Editing a minibinder against UPF0122 protein QP433_04025

Our target was the UPF0122 protein QP433_04025 from Facklamia hominis.

Target sequence: MTLEKTVYMNKLLSFYQDLLTEKQQAIMRDYYEEDYSLAEISQNQGISRQGVHDHVRRSEQALLELESVLHLAQKSDQRLANYRHLESIIDRPTEASHLLKQLIQEEMNL

Starting binder: SKKLIIELLDELLEDLESVSEIGAEHGDSDGGDVSDFKREISSNRPSPPNFPDKFPNKKSLKLLIIANRKITTEAIKILLRLL

Predicted complex (target, then binder):
Amino acid sequence: MTLEKTVYMNKLLSFYQDLLTEKQQAIMRDYYEEDYSLAEISQNQGISRQGVHDHVRRSEQALLELESVLHLAQKSDQRLANYRHLESIIDRPTEASHLLKQLIQEEMNL
Amino acid sequence: SKKLIIELLDELLEDLESVSEIGAEHGDSDGGDVSDFKREISSNRPSPPNFPDKFPNKKSLKLLIIANRKITTEAIKILLRLL
Repeated sequence: MTLEKTVYMNKLLSFYQDLLTEKQQAIMRDYYEEDYSLAEISQNQGISRQGVHDHVRRSEQALLELESVLHLAQKSDQRLANYRHLESIIDRPTEASHLLKQLIQEEMNL
Repeated sequence: SKKLIIELLDELLEDLESVSEIGAEHGDSDGGDVSDFKREISSNRPSPPNFPDKFPNKKSLKLLIIANRKITTEAIKILLRLL
């Protein structure tokens, strides 16, 4: 598993994990957030190692399908890039500039 | 800089409309009258195109749409102040 895939899947989970079943959410938190091995997840969740692998792959596919319809991660990335571009060209510290920094922080916490 | 802000506002308004359409298709609209809400439930509205039918938690979808709308609305307010 590459670092890039892990970063992307965690971003999709930040948007969509509540749309997965509770079991899928728990497995995906163990896998992507806690970085547990398949053996550790198998023990924690009471299913076979192959069952864990299958749940992870099905959950990954579900996240990709949700993003292909809703595009929330892509739109968030574009908003963040646009806010940072605006911030870089604003030459005065104003109340609005501080609120723009707040919006950037909120997007990053998604 | 003014041109960029206007372009960003246009993008945010498009995003707001897109998310609102998804929410309306799942039978809930903002500020709805109780009678309008009941009629919406009974109307058999179609699902959005290509939305996976196996995702069981429509309450979570509604909350996601509301949160995205709130973030988008706040960004619009700030960008308007920068004009």

The structures and the effect of each edit came from computational predictions, and none was measured.

The first step was Ser1Met, which our model suggested enhanced recognition of the target. The starting binder could not be placed reliably, but the variant could, with its terminal loop resting Met1 against the target's Ile90. A long nonpolar side chain probably suited that surface better than a small polar one. This variant became the incumbent, the design on which further edits were made.

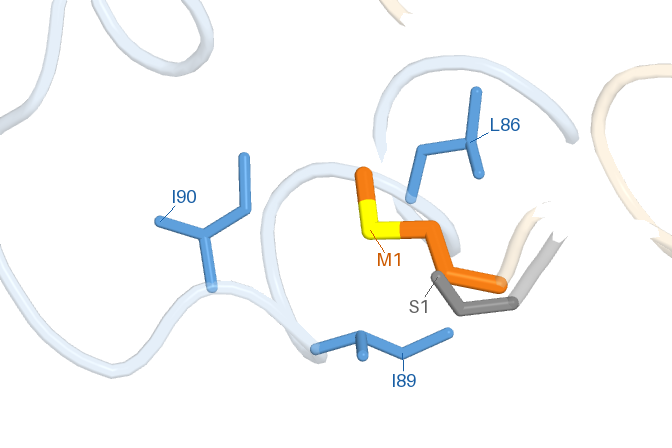
Ser1Met beside the target's Leu86, Ile89 and Ile90, with the old side chain gray, the new one orange and target residues blue. In every panel, a dashed line is a polar contact in that particular model; the text follows the consensus of the predictions, so the two can differ.

Next came Glu11Lys, and the bottom line was much poorer predicted binding. Glu11, in the binder's first helix, had formed a hydrogen bond to the target's Asn82, and with lysine there the model found no convincing arrangement. A lysine side chain cannot accept that bond, and its positive charge may also have been unwelcome. The incumbent stayed.

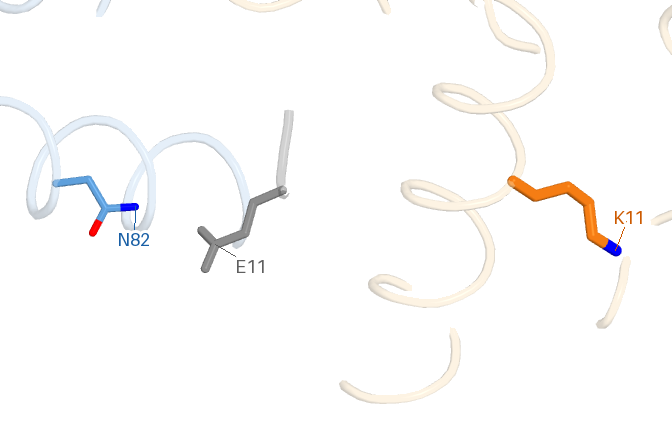
Glu11Lys near the target's Asn82, with the variant overlaid on the earlier pose.

The variant Asn50Asp/Leu61Glu was classed by the model as strongly affinity-lowering and was dropped. In the binder, loop residue Asn50 had no consistent partner, while Leu61, in the third helix, lay against the target's Leu19. The variant had no dependable placement. Putting a charge into a nonpolar contact was a plausible cause, though neither edit was tested alone.

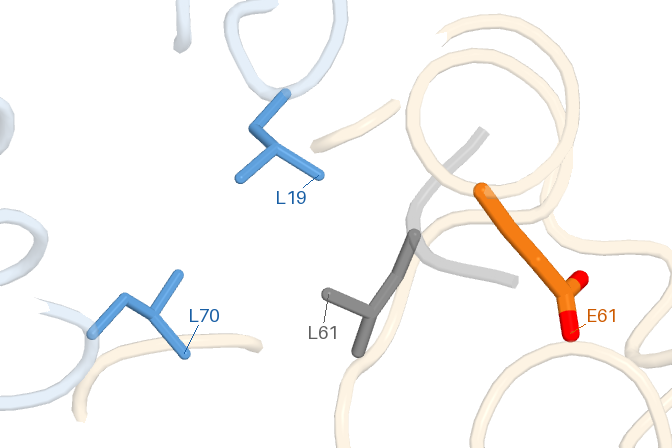
Leu61Glu with the target's Leu19 and Leu70.

In our computational screen, Arg81Ile was predicted to leave binding about the same. Arg81, near the end of the binder's third helix, had made a salt bridge with the target's Glu95 and leaned on its Leu99. Isoleucine only grazed Leu99, so the bridge appeared dispensable. The edit was not kept.

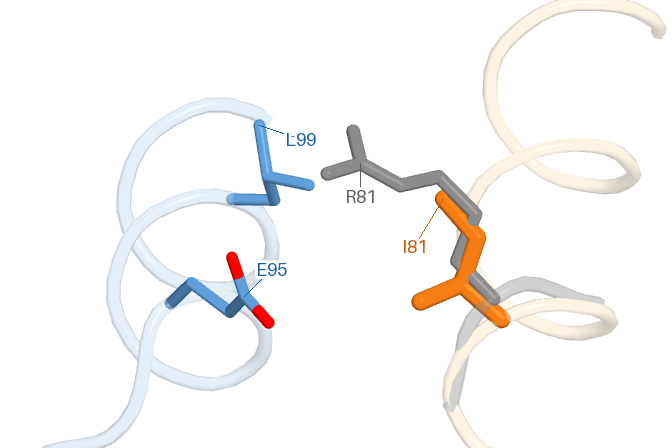
Arg81Ile with the target's Glu95 and Leu99.

Glu11Arg was flagged for a large predicted loss of affinity and was discarded. As with lysine, replacing the glutamate that bonded to the target's Asn82 left the binder without a trustworthy position. Both replacements were positive, as were Lys75 and Arg79 along that stretch of the target, so repulsion may have compounded the loss of a hydrogen bond acceptor.

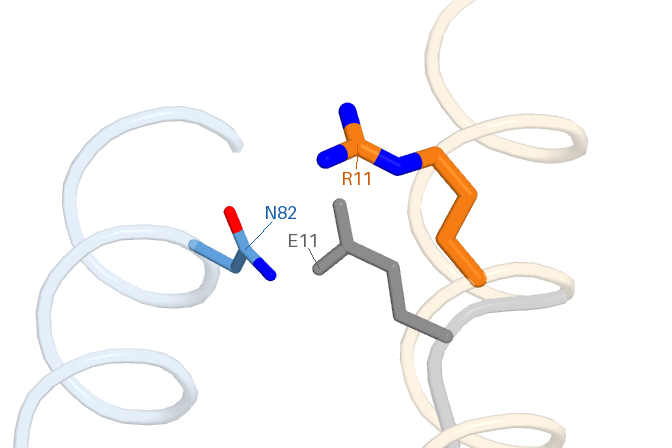
Glu11Arg with the target's Asn82.

For Ala75Gly, our model suggested greatly enhanced recognition. In the binder's third helix, alanine and glycine alike only brushed the target's Tyr83 and Leu103, so the local contacts did not explain the gain. Elsewhere, the binder's Ile71 gained contact with the target's Leu103 and Glu107, and the binder's Ile78 with the target's Leu100. Meanwhile, Met1 and Leu82 of the binder let go of the target's Ile90 and Leu100, respectively. Removing a methyl group may have let the helix settle differently, despite glycine's usual cost to helix stability. The edit joined Ser1Met in the incumbent.

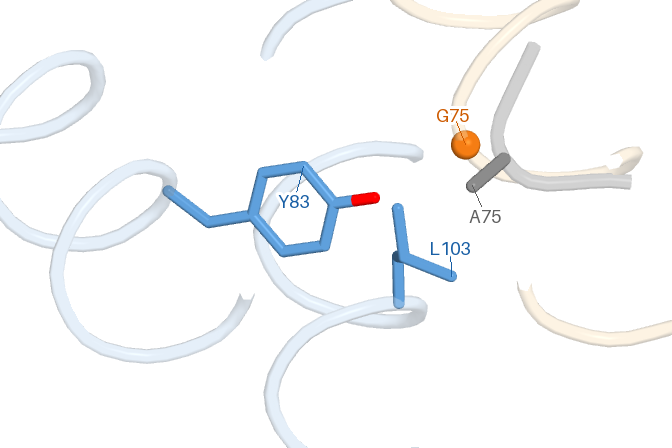
Ala75Gly with the target's Tyr83 and Leu103.

The bottom line on Ser35Trp/Arg81Trp was far poorer predicted binding, and the incumbent stood. Position 35, in the binder's second helix, made no lasting contact before or after. The binder's Trp81 gave up the salt bridge and lay across the target's Glu95, Ala96 and Leu99. Binder residues Ile22 and Pro56 picked up the target's Val69 and Thr21, but binder residues Leu4, Ile71 and Ile78 lost the target's Leu86, Leu103 and Leu100, respectively. Since isoleucine had been tolerated at 81, added bulk at one or both sites seemed a likelier cause than the missing bridge.

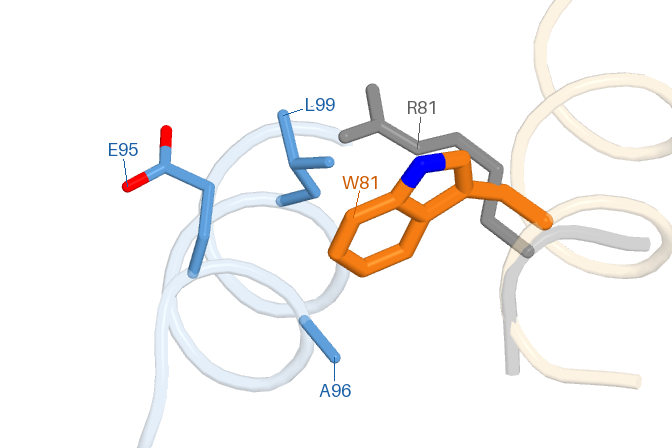
Arg81Trp with the target's Glu95, Ala96 and Leu99.

At the next step, Leu82Met was classed as affinity-preserving in the prediction. At the tip of the binder's third helix, leucine had touched the target's Ala96, and methionine also reached its Leu86, Ile90 and Leu100. The wider reach brought no clear benefit, and leucine stayed.

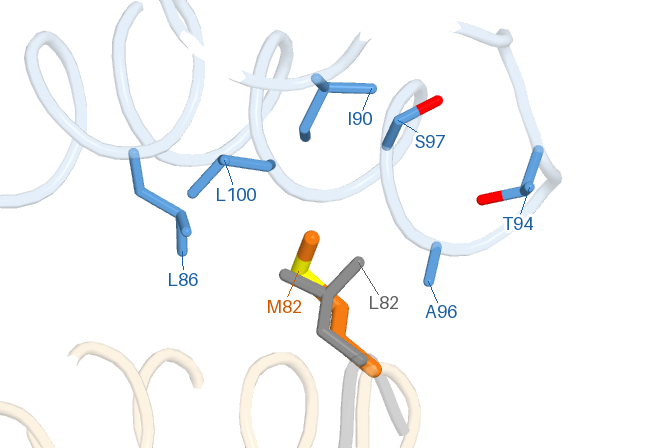
Leu82Met among the target's Leu86, Ile90, Thr94, Ala96, Ser97 and Leu100.

In our screen, Asp15Gln/Asn68Glu was predicted to strengthen binding. In the binder's first helix, Gln15 kept aspartate's contact with the target's Lys75, lay along its Arg79, and formed hydrogen bonds to its Gln78 and Arg79. In the third helix, Glu68 kept asparagine's contact with the target's Leu72 and added a salt bridge to that same Arg79. The binder's Leu8 also gained the target's Leu86. Slightly longer side chains seemed to let both helices engage one arginine, although the credit could not be divided. Both edits entered the incumbent.

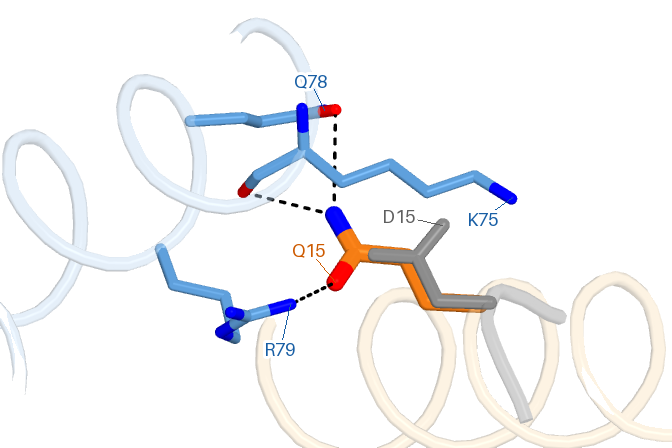
Asp15Gln with the target's Lys75, Gln78 and Arg79.

Leu64Ile was flagged as making little difference to predicted affinity. Leucine, in the binder's third helix, had sat against the target's Tyr16 and Leu72, whereas isoleucine met its Leu19. One nonpolar contact patch apparently substituted for another, and the incumbent kept leucine.

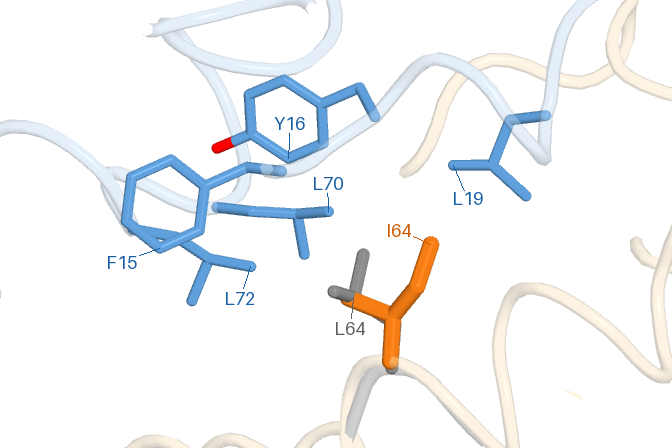
Leu64Ile among the target's Phe15, Tyr16, Leu19, Leu70 and Leu72.

Our model suggested that Phe51Ile/Ile71Val hindered recognition, so the pair was set aside. The binder's loop position 51 had no regular partner with either residue. In its third helix, Ile71 had rested on the target's Glu106 and Glu107, while the shorter valine only skimmed the target's Arg79 and Glu107. Lost reach at 71 was a reasonable explanation, but the loop edit could have contributed.

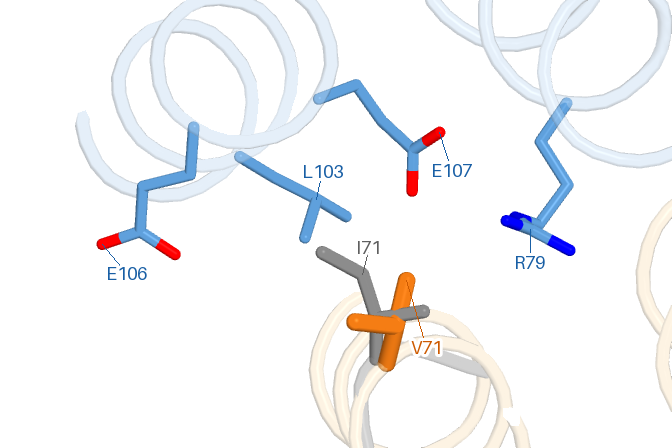
Ile71Val with the target's Arg79, Leu103, Glu106 and Glu107.

For Ile71Glu/Gly75Arg, the prediction came down to much poorer binding, and neither edit was kept. The model could no longer place the binder with any certainty. Glutamate would have put a negative charge where isoleucine met the target's Glu106 and Glu107, and arginine would have needed room where glycine lightly touched the target's Tyr83 and Leu103. Repulsion, crowding or both may have been responsible.

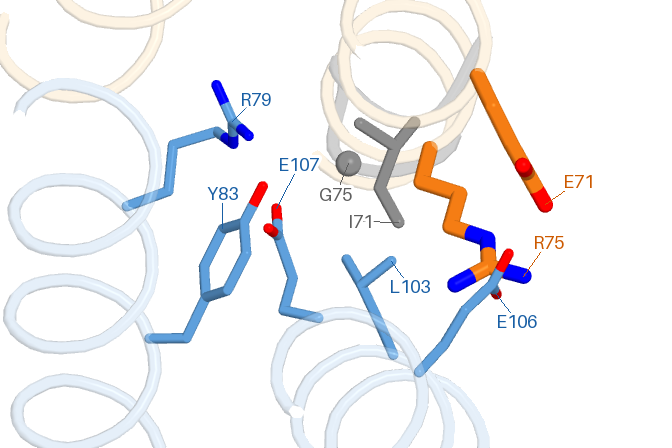
Ile71Glu/Gly75Arg overlaid on the earlier pose, with the target's Arg79, Tyr83, Leu103, Glu106 and Glu107.

The variant Ser60Ala was computed to preserve affinity. Early in the binder's third helix, serine had touched the target's Asp18 and formed a hydrogen bond to its backbone. Alanine kept the contact without the bond, which therefore seemed to contribute little. The incumbent retained serine.

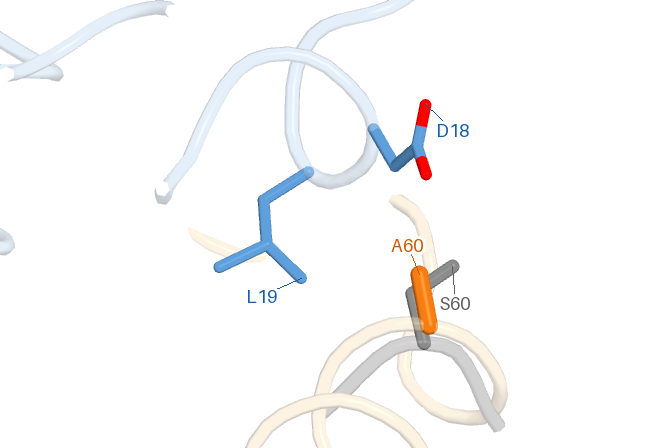
Ser60Ala with the target's Asp18 and Leu19.

In the screen, Asn50Tyr/Phe51Leu was predicted to leave binding essentially unchanged. Neither of these binder loop positions had engaged the target consistently. Now tyrosine grazed the target's Val69 and leucine settled on its Leu66. Perhaps tying down a loop cost as much as those contacts returned. The pair was not carried forward.

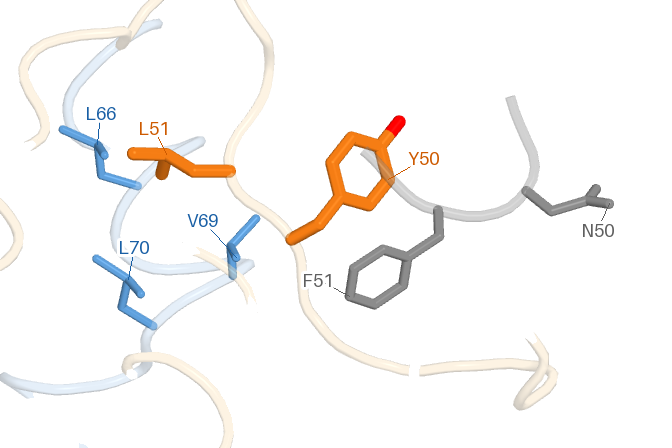
Asn50Tyr/Phe51Leu with the target's Leu66, Val69 and Leu70, the old binder overlaid on the new pose.

Phe51Leu alone was flagged as probably neutral for predicted affinity and was not adopted. Where phenylalanine had lacked a stable partner, leucine this time met the target's Val69 and Leu70, a shift consistent with a mobile loop. This tolerance also hinted that Ile71Val had caused the earlier loss with Phe51Ile/Ile71Val, though leucine and isoleucine need not behave alike.

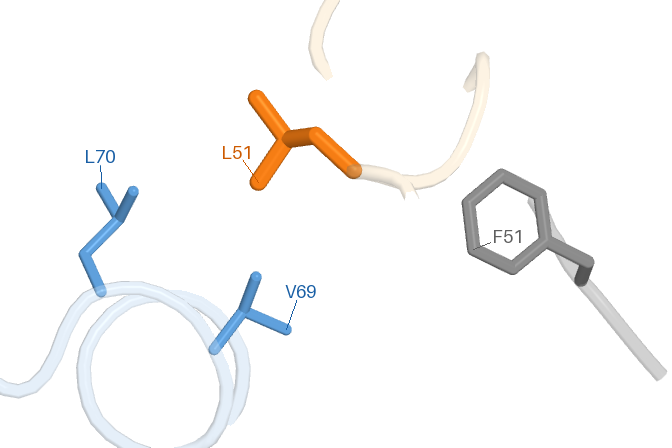
Phe51Leu with the target's Val69 and Leu70, the old binder overlaid on the new pose.

Our model suggested that Leu8Tyr/Leu12Met did not appreciably affect recognition. In the binder's first helix, Tyr8 kept leucine's contacts with the target's Asn82 and Leu86 and added a hydrogen bond to its His85. The binder's Met12, like leucine before it, lay against the target's Arg79 and Tyr83. Elsewhere, the binder's Asn57 bonded to the backbone of the target's Asp18, and the binder's Leu79 reached the target's Tyr83 and Leu86, while the binder's Met1 lost that leucine. These changes gave no evident advantage, so the incumbent remained.

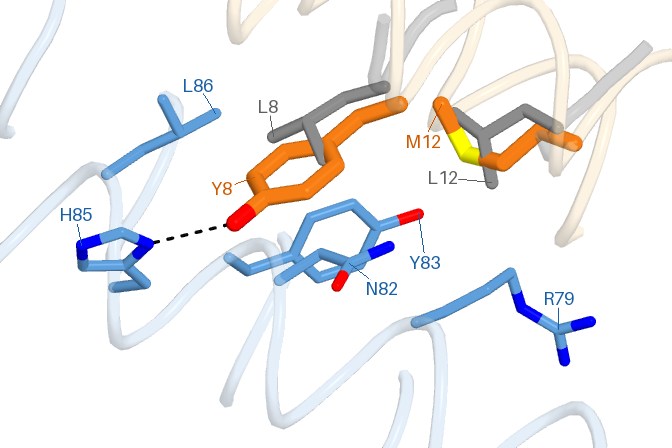
Leu8Tyr/Leu12Met with the target's Arg79, Asn82, Tyr83, His85 and Leu86.

The best design overall carried Ser1Met/Asp15Gln/Asn68Glu/Ala75Gly. It was predicted to bind far better than the start, through an interface modelled with confidence.

Final sequence: MKKLIIELLDELLEQLESVSEIGAEHGDSDGGDVSDFKREISSNRPSPPNFPDKFPNKKSLKLLIIAERKITTEGIKILLRLL

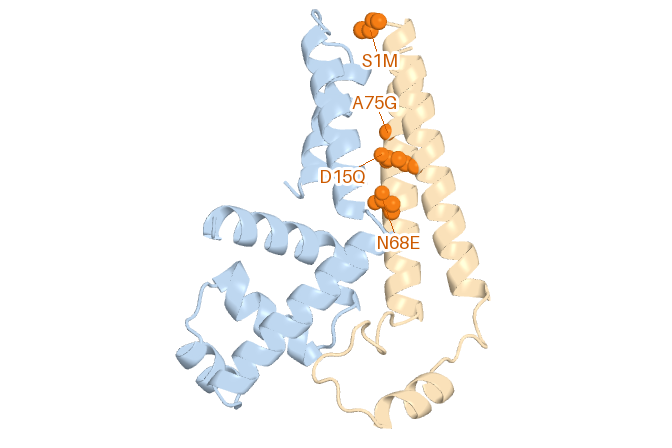
The whole final complex, with the target pale blue, the binder pale orange and side chains that differ from the start as orange spheres.

So what did this target want from a binder? The predictions favored an interface carried mainly by the binder's first and third helices. Nonpolar side chains at binder positions 1, 4, 5 and 8 gathered around the target's Leu86, with others at 12 facing its Tyr83, at 64 facing its Tyr16 and Leu72, and at 78 facing its Leu99, Leu100 and Leu103. For the target's polar patch of Gln78, Arg79 and Asn82, the favored binder residues were glutamate at 11 and the pairing of glutamine at 15 with glutamate at 68. The third helix did best with glycine at 75 and isoleucine retained at 71.

The predictions argued most clearly against a positive charge at binder position 11. Less certainly, because the edits came in pairs, they disfavored glutamate at 61 or 71, valine at 71, arginine at 75 and tryptophan at 81. Extra contacts from the binder's loop at 50 and 51, or from a longer side chain at 82, were tolerated but brought no predicted gain.